# Designing a minibinder against the RimM PRC barrel

The target is the PRC barrel domain of ribosome maturation factor RimM from Syntrophobacter fumaroxidans.

Target sequence: EGEYYHYRLIGLDIVTLDGESLGVLRKIIETGGNDVYVAEREGREILIPAIEDVIREIDLERKRMVVDLPEGL

Starting binder: MNLKLSKRDVENIVREAMEYLKSGPAIFFSDKQKRKAMKILKELGEKGAEDADELLKKLKKIIKKYGLSPDNADILEAMAEVLIEKVERERQ

Predicted structure:
Amino acid sequence: EGEYYHYRLIGLDIVTLDGESLGVLRKIIETGGNDVYVAEREGREILIPAIEDVIREIDLERKRMVVDLPEGL
Amino acid sequence: MNLKLSKRDVENIVREAMEYLKSGPAIFFSDKQKRKAMKILKELGEKGAEDADELLKKLKKIIKKYGLSPDNADILEAMAEVLIEKVERERQ
Repeated sequence: EGEYYHYRLIGLDIVTLDGESLGVLRKIIETGGNDVYVAEREGREILIPAIEDVIREIDLERKRMVVDLPEGL
Repeated sequence: MNLKLSKRDVENIVREAMEYLKSGPAIFFSDKQKRKAMKILKELGEKGAEDADELLKKLKKIIKKYGLSPDNADILEAMAEVLIEKVERERQ
């Protein structure tokens, strides 16, 4: 189930709709609610909720995940 | 296996979580949600815990008390798990 997708998602470059890179997906944390993707860039972790409003596109061929950063979370 | 936590371990986990909220990587928290999360983390540190399961259980209870948004609650819980794993790795 989620383990299969998790393996394929690790290593994707996570970018915003504006093209800003948030880093590379290093870990997925299962919380009982929505999963949380942990992206890493320059030694910093960014935690991204894995929900439809945020995760806009997953492109395994280009190794890229596009996320939407809503204003005023 | 349930990781035992010293008082210092809990203080470090809370401190690092608060630092994350102050930094740029906490982009999914509004200012209002950051203030709630800070109060939650302060209370967690005051209550303490003797192991990882207890810390996470208390965190979830305190989150429910303050009414953090579901998405931010998931992130705060995940943050605590990342920091607990860091404590475990540093012991090995």

All structures and binding outcomes here are computed predictions, not measurements.

## Around the target strand carrying Leu47

The first design mutates binder Tyr20 to Met and Ile75 to Pro. Tyr20, in helix 1, rests against target Leu47 and hydrogen-bonds to its backbone, while Ile75, in helix 4, touches target Leu47 and Pro49. In predicted binding, this design underperforms the parent, meaning the best design so far, here the starting binder.

No reliable pose emerges. Methionine cannot reproduce the hydroxyl's hydrogen bond and proline tends to disrupt helices, so either could be responsible.

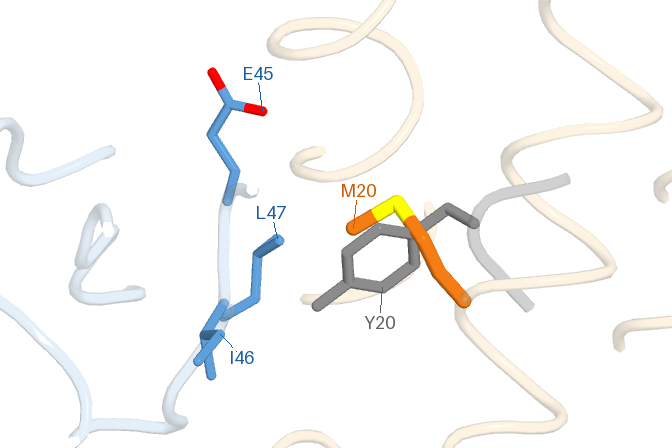
Tyr20 to Met near target Glu45, Ile46 and Leu47, with the old side chain gray, the new one orange and target residues blue. Here and below, any dashes link polar atoms that lie close in one sampled model; a bond that most other predictions lack is treated as absent in the text.

Next come Tyr20 to Thr and Phe28 to Lys. Tyr20 contacts target Leu47, and the loop residue Phe28 lies among target Leu47, Ile48, Pro49, Val54, Leu69, Pro70 and Leu73. Swapped into the parent, the pair impairs predicted binding.

The binder's placement is uncertain. A charge probably suits this hydrophobic patch poorly, though the shorter side chain at position 20 may also matter.

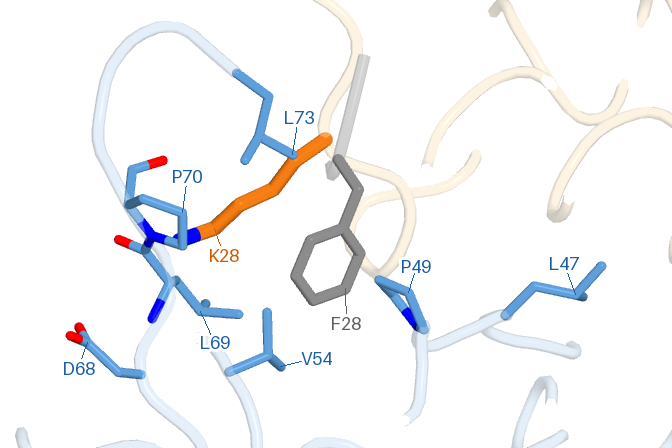
Phe28 to Lys, laid onto the parent's pose, near target Pro49, Val54 and Leu69.

Another design combines Tyr20 to Glu with Ser30 to Ala, replacing the ring on target Leu47 and a loop serine that grazes target Gly72 and Leu73. The pair lowers predicted affinity.

There is no dependable pose to interpret, although a carboxylate seems a poor substitute for a ring lying against leucine.

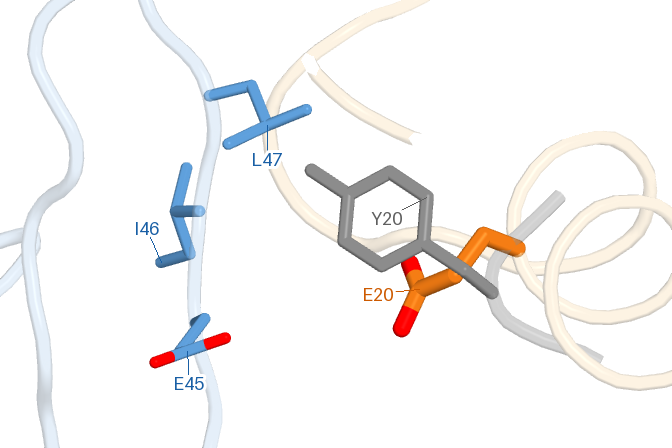
Tyr20 to Glu beside target Glu45, Ile46 and Leu47.

Tyr20 to Phe and Ile75 to Lys alter two residues touching target Leu47, the second also reaching Pro49. Given these mutations, the design is expected to fall short of the parent.

Again the complex cannot be modelled confidently. The cost could lie in the missing hydroxyl or in a charge against nonpolar residues. The starting binder remains the parent.

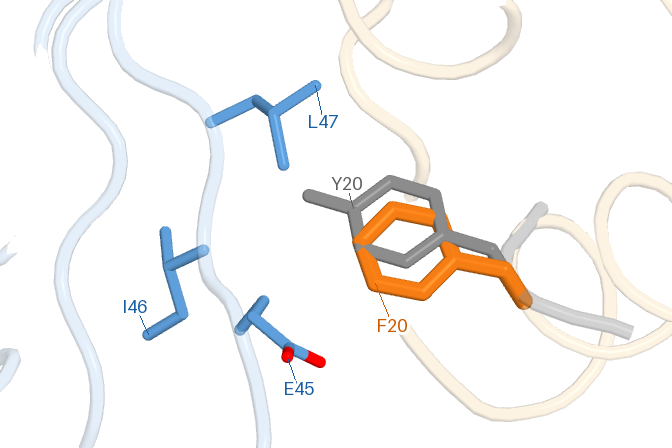
Tyr20 to Phe, laid onto the parent's pose, beside target Glu45, Ile46 and Leu47.

Now consider Pro25 to Asp with Asp71 to Gly. The loop proline leans on target Arg44 and Ile46, and Asp71, in helix 4, only brushes target Asn34 and Ile51. The prediction reads as a large gain in affinity.

Asp25 forms a salt bridge with target Arg44 and a hydrogen bond to the Glu45 backbone. Gly71 makes little contact, while binder Asp74 engages target Asn34 more fully and Phe28 leaves target Leu73. Charge pairing is a plausible cause, but neither mutation is tested alone. Both are carried forward.

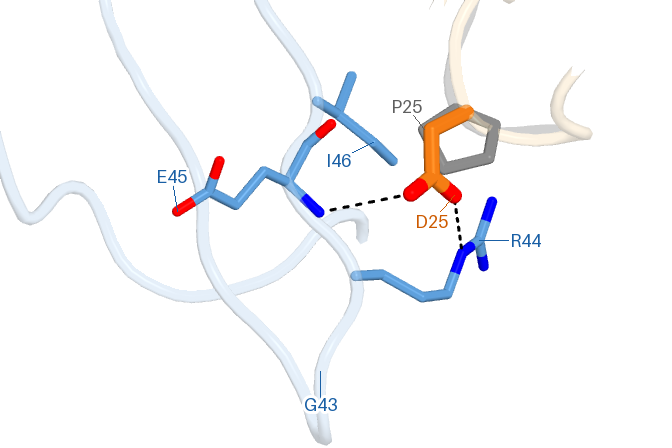
Pro25 to Asp beside target Arg44, Glu45 and Ile46.

## Helix 4 and the target's strands

Ala78 to Trp and Glu85 to Asp both fall in helix 4, where Ala78 sits against target Ile29 and Val36 and Glu85 forms a salt bridge with target Lys27. Following these mutations, the complex is predicted to be far less stable.

No trustworthy pose results. Tryptophan may not fit where a methyl group did, and aspartate may not reach the lysine.

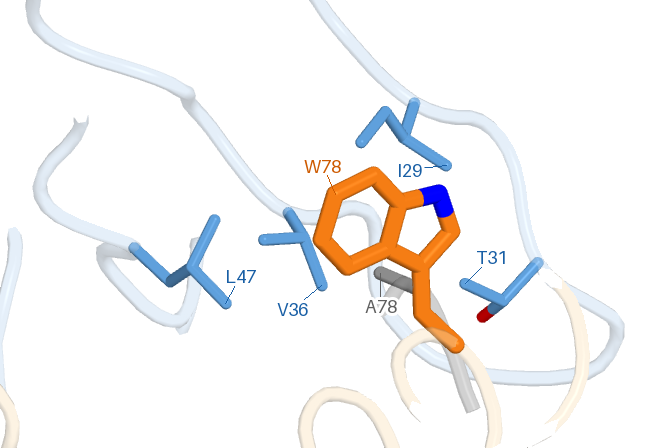
Ala78 to Trp near target Ile29, Val36 and Leu47.

The next design carries Met79 to Phe and Glu85 to Gln, at positions contacting target Leu47 and Lys27 respectively. It underperforms the parent in modelled binding.

Phe79 still touches Leu47, but Gln85 has no lasting partner, and binder Tyr20 loses its hydrogen bond to the Leu47 backbone. The rigid ring may disturb its neighbours, and the lost charge could contribute.

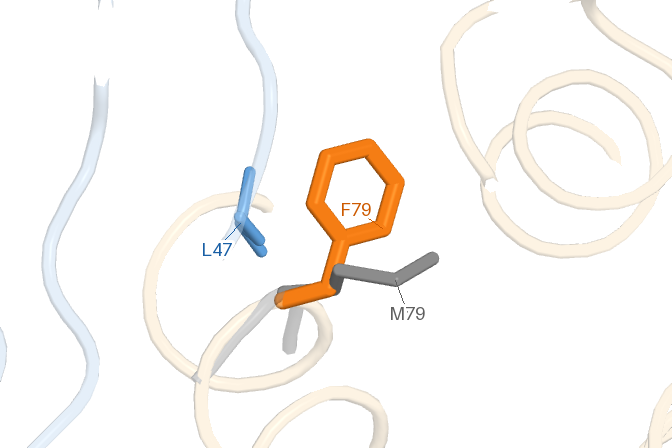
Met79 to Phe beside target Leu47.

Asp74 to Asn comes with Val82 to Tyr. Asp74 hydrogen-bonds to both the side chain and backbone of target Asn34, and Val82 touches target Ile29. Introduced into the parent, the pair weakens computed binding.

Asn74 keeps only the backbone hydrogen bond. Tyr82 reaches target Lys27 as well as Ile29, and binder Glu81 settles against target Thr31. The added contact apparently cannot offset the lost bond, or the larger ring carries its own cost.

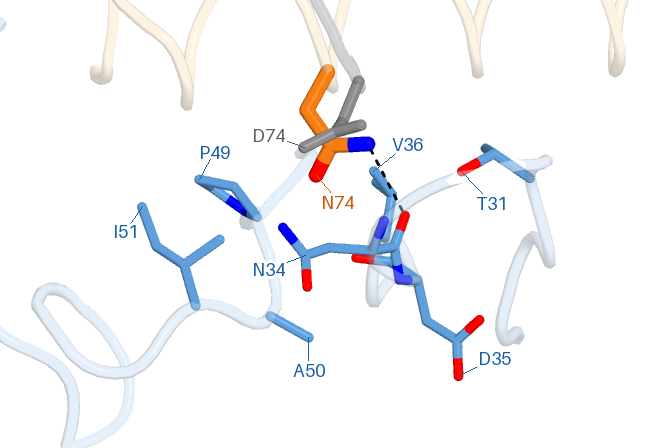
Asp74 to Asn near target Thr31, Asn34 and Val36.

## The binder loop and the polar contacts

Take Phe28 to Leu with Glu81 to Arg. Phe28 fills the patch formed by target Ile48, Pro49, Val54, Leu69 and Pro70, whereas Glu81, in helix 4, skims target Ile29, Glu30 and Thr31. The prediction suggests no real difference in affinity, and the parent stays.

Leu28 touches target Pro49, Leu69 and Leu73, while binder Ile27 loses Leu69. Arg81 and binder Glu77 meet target Thr31, and Glu77 hydrogen-bonds to the target Gly32 backbone. Leucine may be an adequate hydrophobic substitute, or gains along the helix may mask a loss.

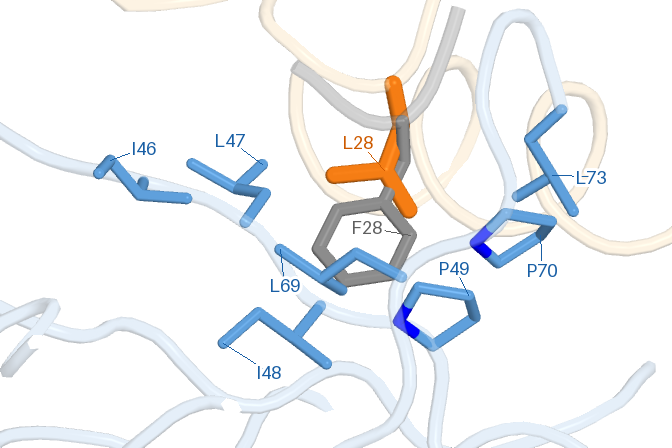
Phe28 to Leu among target Pro49, Leu69 and Leu73.

Glu85 to Asp, on its own, shortens the side chain paired with target Lys27. Following this mutation, the modelled complex is about equally stable, and the parent is retained.

Asp85 makes no persistent contact, so the salt bridge appears dispensable. This points to Trp78 as the main cause of the large loss when the two were combined.

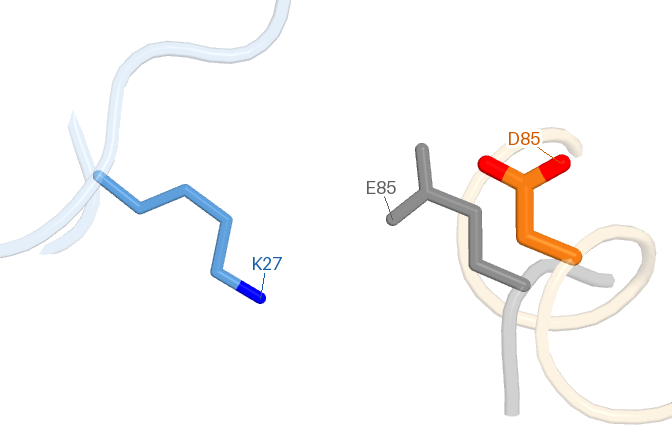
Glu85 to Asp near target Lys27.

Met79 to Lys replaces a helix 4 side chain that rests on target Leu47. This design far outperforms the parent in predicted binding and takes its place.

Lys79 keeps the Leu47 contact and adds a salt bridge with target Glu45. Lysine probably suits the site because its hydrocarbon stem covers the leucine while its charged tip reaches the acid, a pairing unavailable to methionine or phenylalanine. Elsewhere, binder Phe28 regains target Leu73 with a hydrogen bond between their backbones, binder Lys60 bonds to the target Thr31 backbone, and binder Val82 leaves target Ile29.

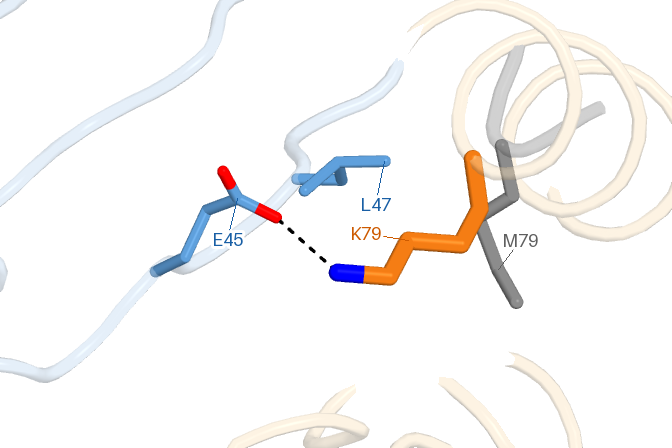
Met79 to Lys beside target Glu45 and Leu47.

Next are Asp25 to His and Glu77 to Tyr. Asp25 pairs with target Arg44 and touches Glu45 and Ile46, while Glu77, in helix 4, lies on target Thr31. Swapped into the parent, they leave predicted binding essentially unaltered and are not kept.

His25 touches only Arg44, without a salt bridge, and Tyr77 stays on Thr31. Either that bridge matters less than it seemed, or tyrosine compensates.

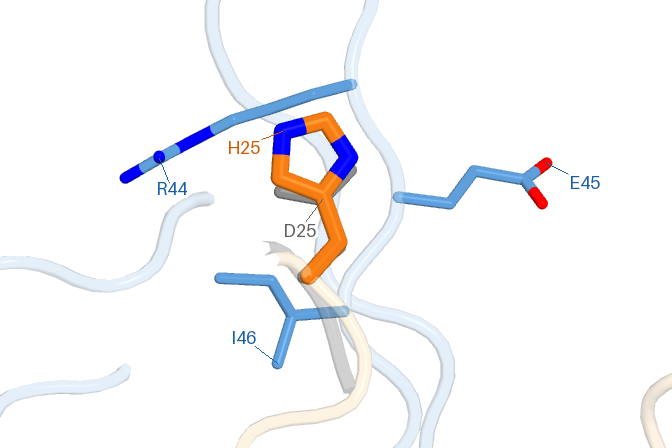
Asp25 to His beside target Arg44, Glu45 and Ile46.

## Packing along helix 4

Glu77 to Ile and Glu81 to Ile replace acids resting on target Thr31 and Ile29 respectively. Together they raise predicted affinity, and this design becomes the parent.

The isoleucines keep the same partners, and binder Asp74 adds contact with target Gly33. Nonpolar side chains probably match Ile29 and the Thr31 methyl better, and removing negative charge near target Glu30 may help. Their separate shares are unknown.

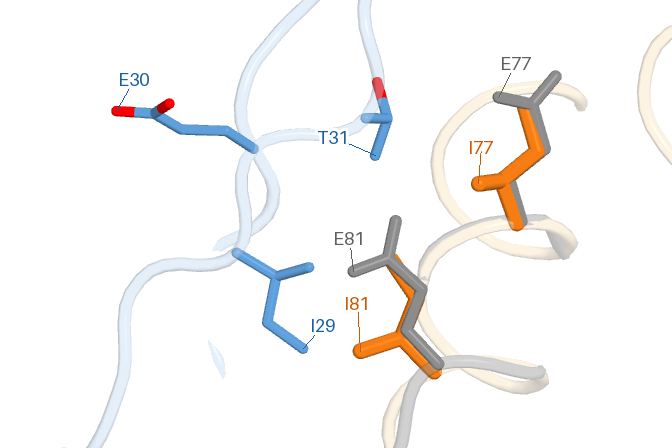
Glu77 to Ile and Glu81 to Ile near target Ile29, Glu30 and Thr31.

Ala78 to Tyr enlarges the residue facing target Ile29 and Val36. Given this mutation, the design is expected to fall far short of the parent.

Tyr78 touches target Ile29 and Leu47 but not Val36. Binder Ile81 loses Ile29, and target Leu73 loses both its backbone bond to binder Phe28 and its contact with binder Ser69. Such scattered losses suggest that the ring wedges the surfaces apart, consistent with the tryptophan result.

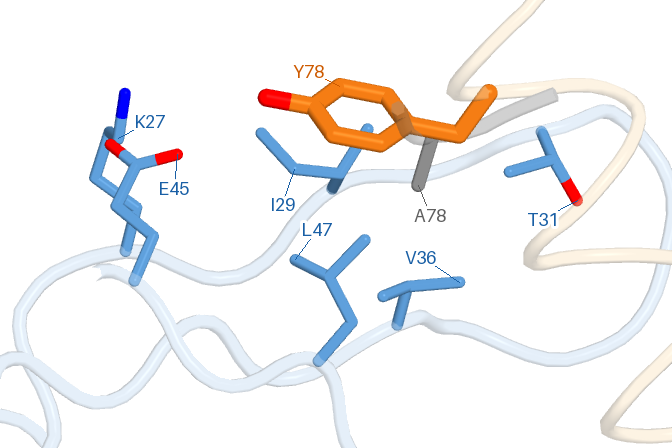
Ala78 to Tyr near target Ile29, Val36 and Leu47.

Consider Asp74 to Pro with Ala78 to Glu. Asp74 now hydrogen-bonds to target Thr31 and Asn34, and Ala78 nestles against target Ile29 and Val36. The prediction reads as a large loss in affinity.

The binder shifts. Pro74 hardly reaches the target, Glu78 retains only Ile29, and binder Phe28 and Lys60 lose their hydrogen bonds to the target backbone. Removing a polar anchor and pressing a charge onto a nonpolar surface could each explain this.

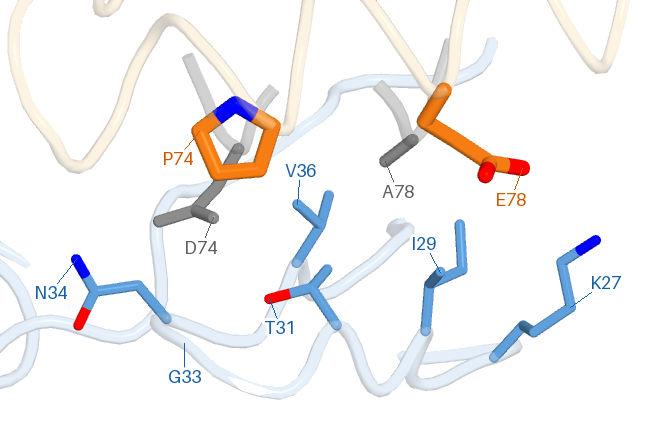
Asp74 to Pro and Ala78 to Glu near target Ile29, Thr31, Asn34 and Val36.

Asn72 to Leu accompanies Ile75 to Phe. Asn72 touches target Leu73, and Ile75 spans target Leu47 and Pro49. Following these mutations, the computed complex is far less stable.

Leu72 finds no steady partner, Phe75 keeps only Leu47, and binder Ser69 loses target Leu73, although binder Tyr20 gains a hydrogen bond to the target Glu45 backbone. Shape apparently matters more here than added hydrophobic bulk.

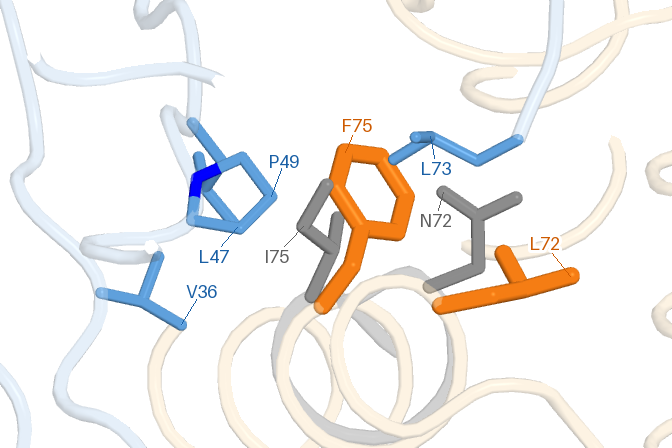
Asn72 to Leu and Ile75 to Phe near target Leu47, Pro49 and Leu73.

## The whole interface

The best design carries Pro25 to Asp, Asp71 to Gly, Glu77 to Ile, Met79 to Lys and Glu81 to Ile. It has a confidently modelled interface and is predicted to bind far better than the starting binder.

Final binder: MNLKLSKRDVENIVREAMEYLKSGDAIFFSDKQKRKAMKILKELGEKGAEDADELLKKLKKIIKKYGLSPGNADILIAKAIVLIEKVERERQ

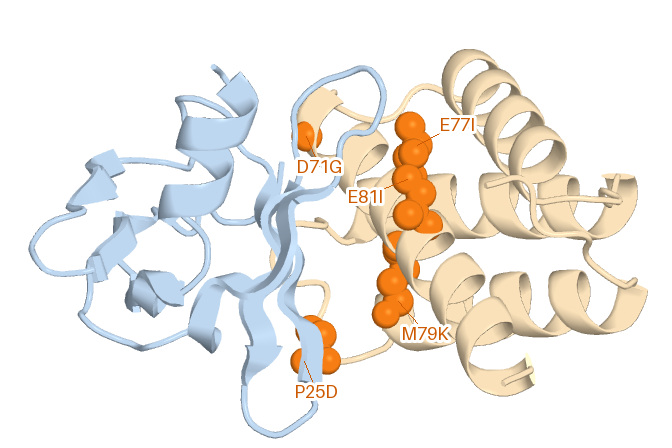
The final complex, with the target pale blue, the binder pale orange and side chains that differ from the start as orange spheres.

The predictions favor a hydrophobic centre, with binder Phe28 in the patch around target Pro49 and Leu69, Ile75 over target Leu47 and Pro49, and a small Ala78 against target Ile29 and Val36. Leucine may also serve at position 28, and isoleucines at 77 and 81 are jointly preferred to glutamates.

Among the binder's polar residues, they favor Asp74 bonding to target Thr31 and Asn34, and Asp25 by target Arg44 together with Gly71. Lys79 is the clearest single gain, although its salt bridge to target Glu45 does not persist in the final model. Binder Glu85's bridge appears optional.

The clearest thing to avoid is bulk at binder position 78. On the weaker evidence of paired mutations, the predictions also disfavor charge at 28, 75 or 78, proline at 74 or 75, Leu72 with Phe75, and replacing Tyr20.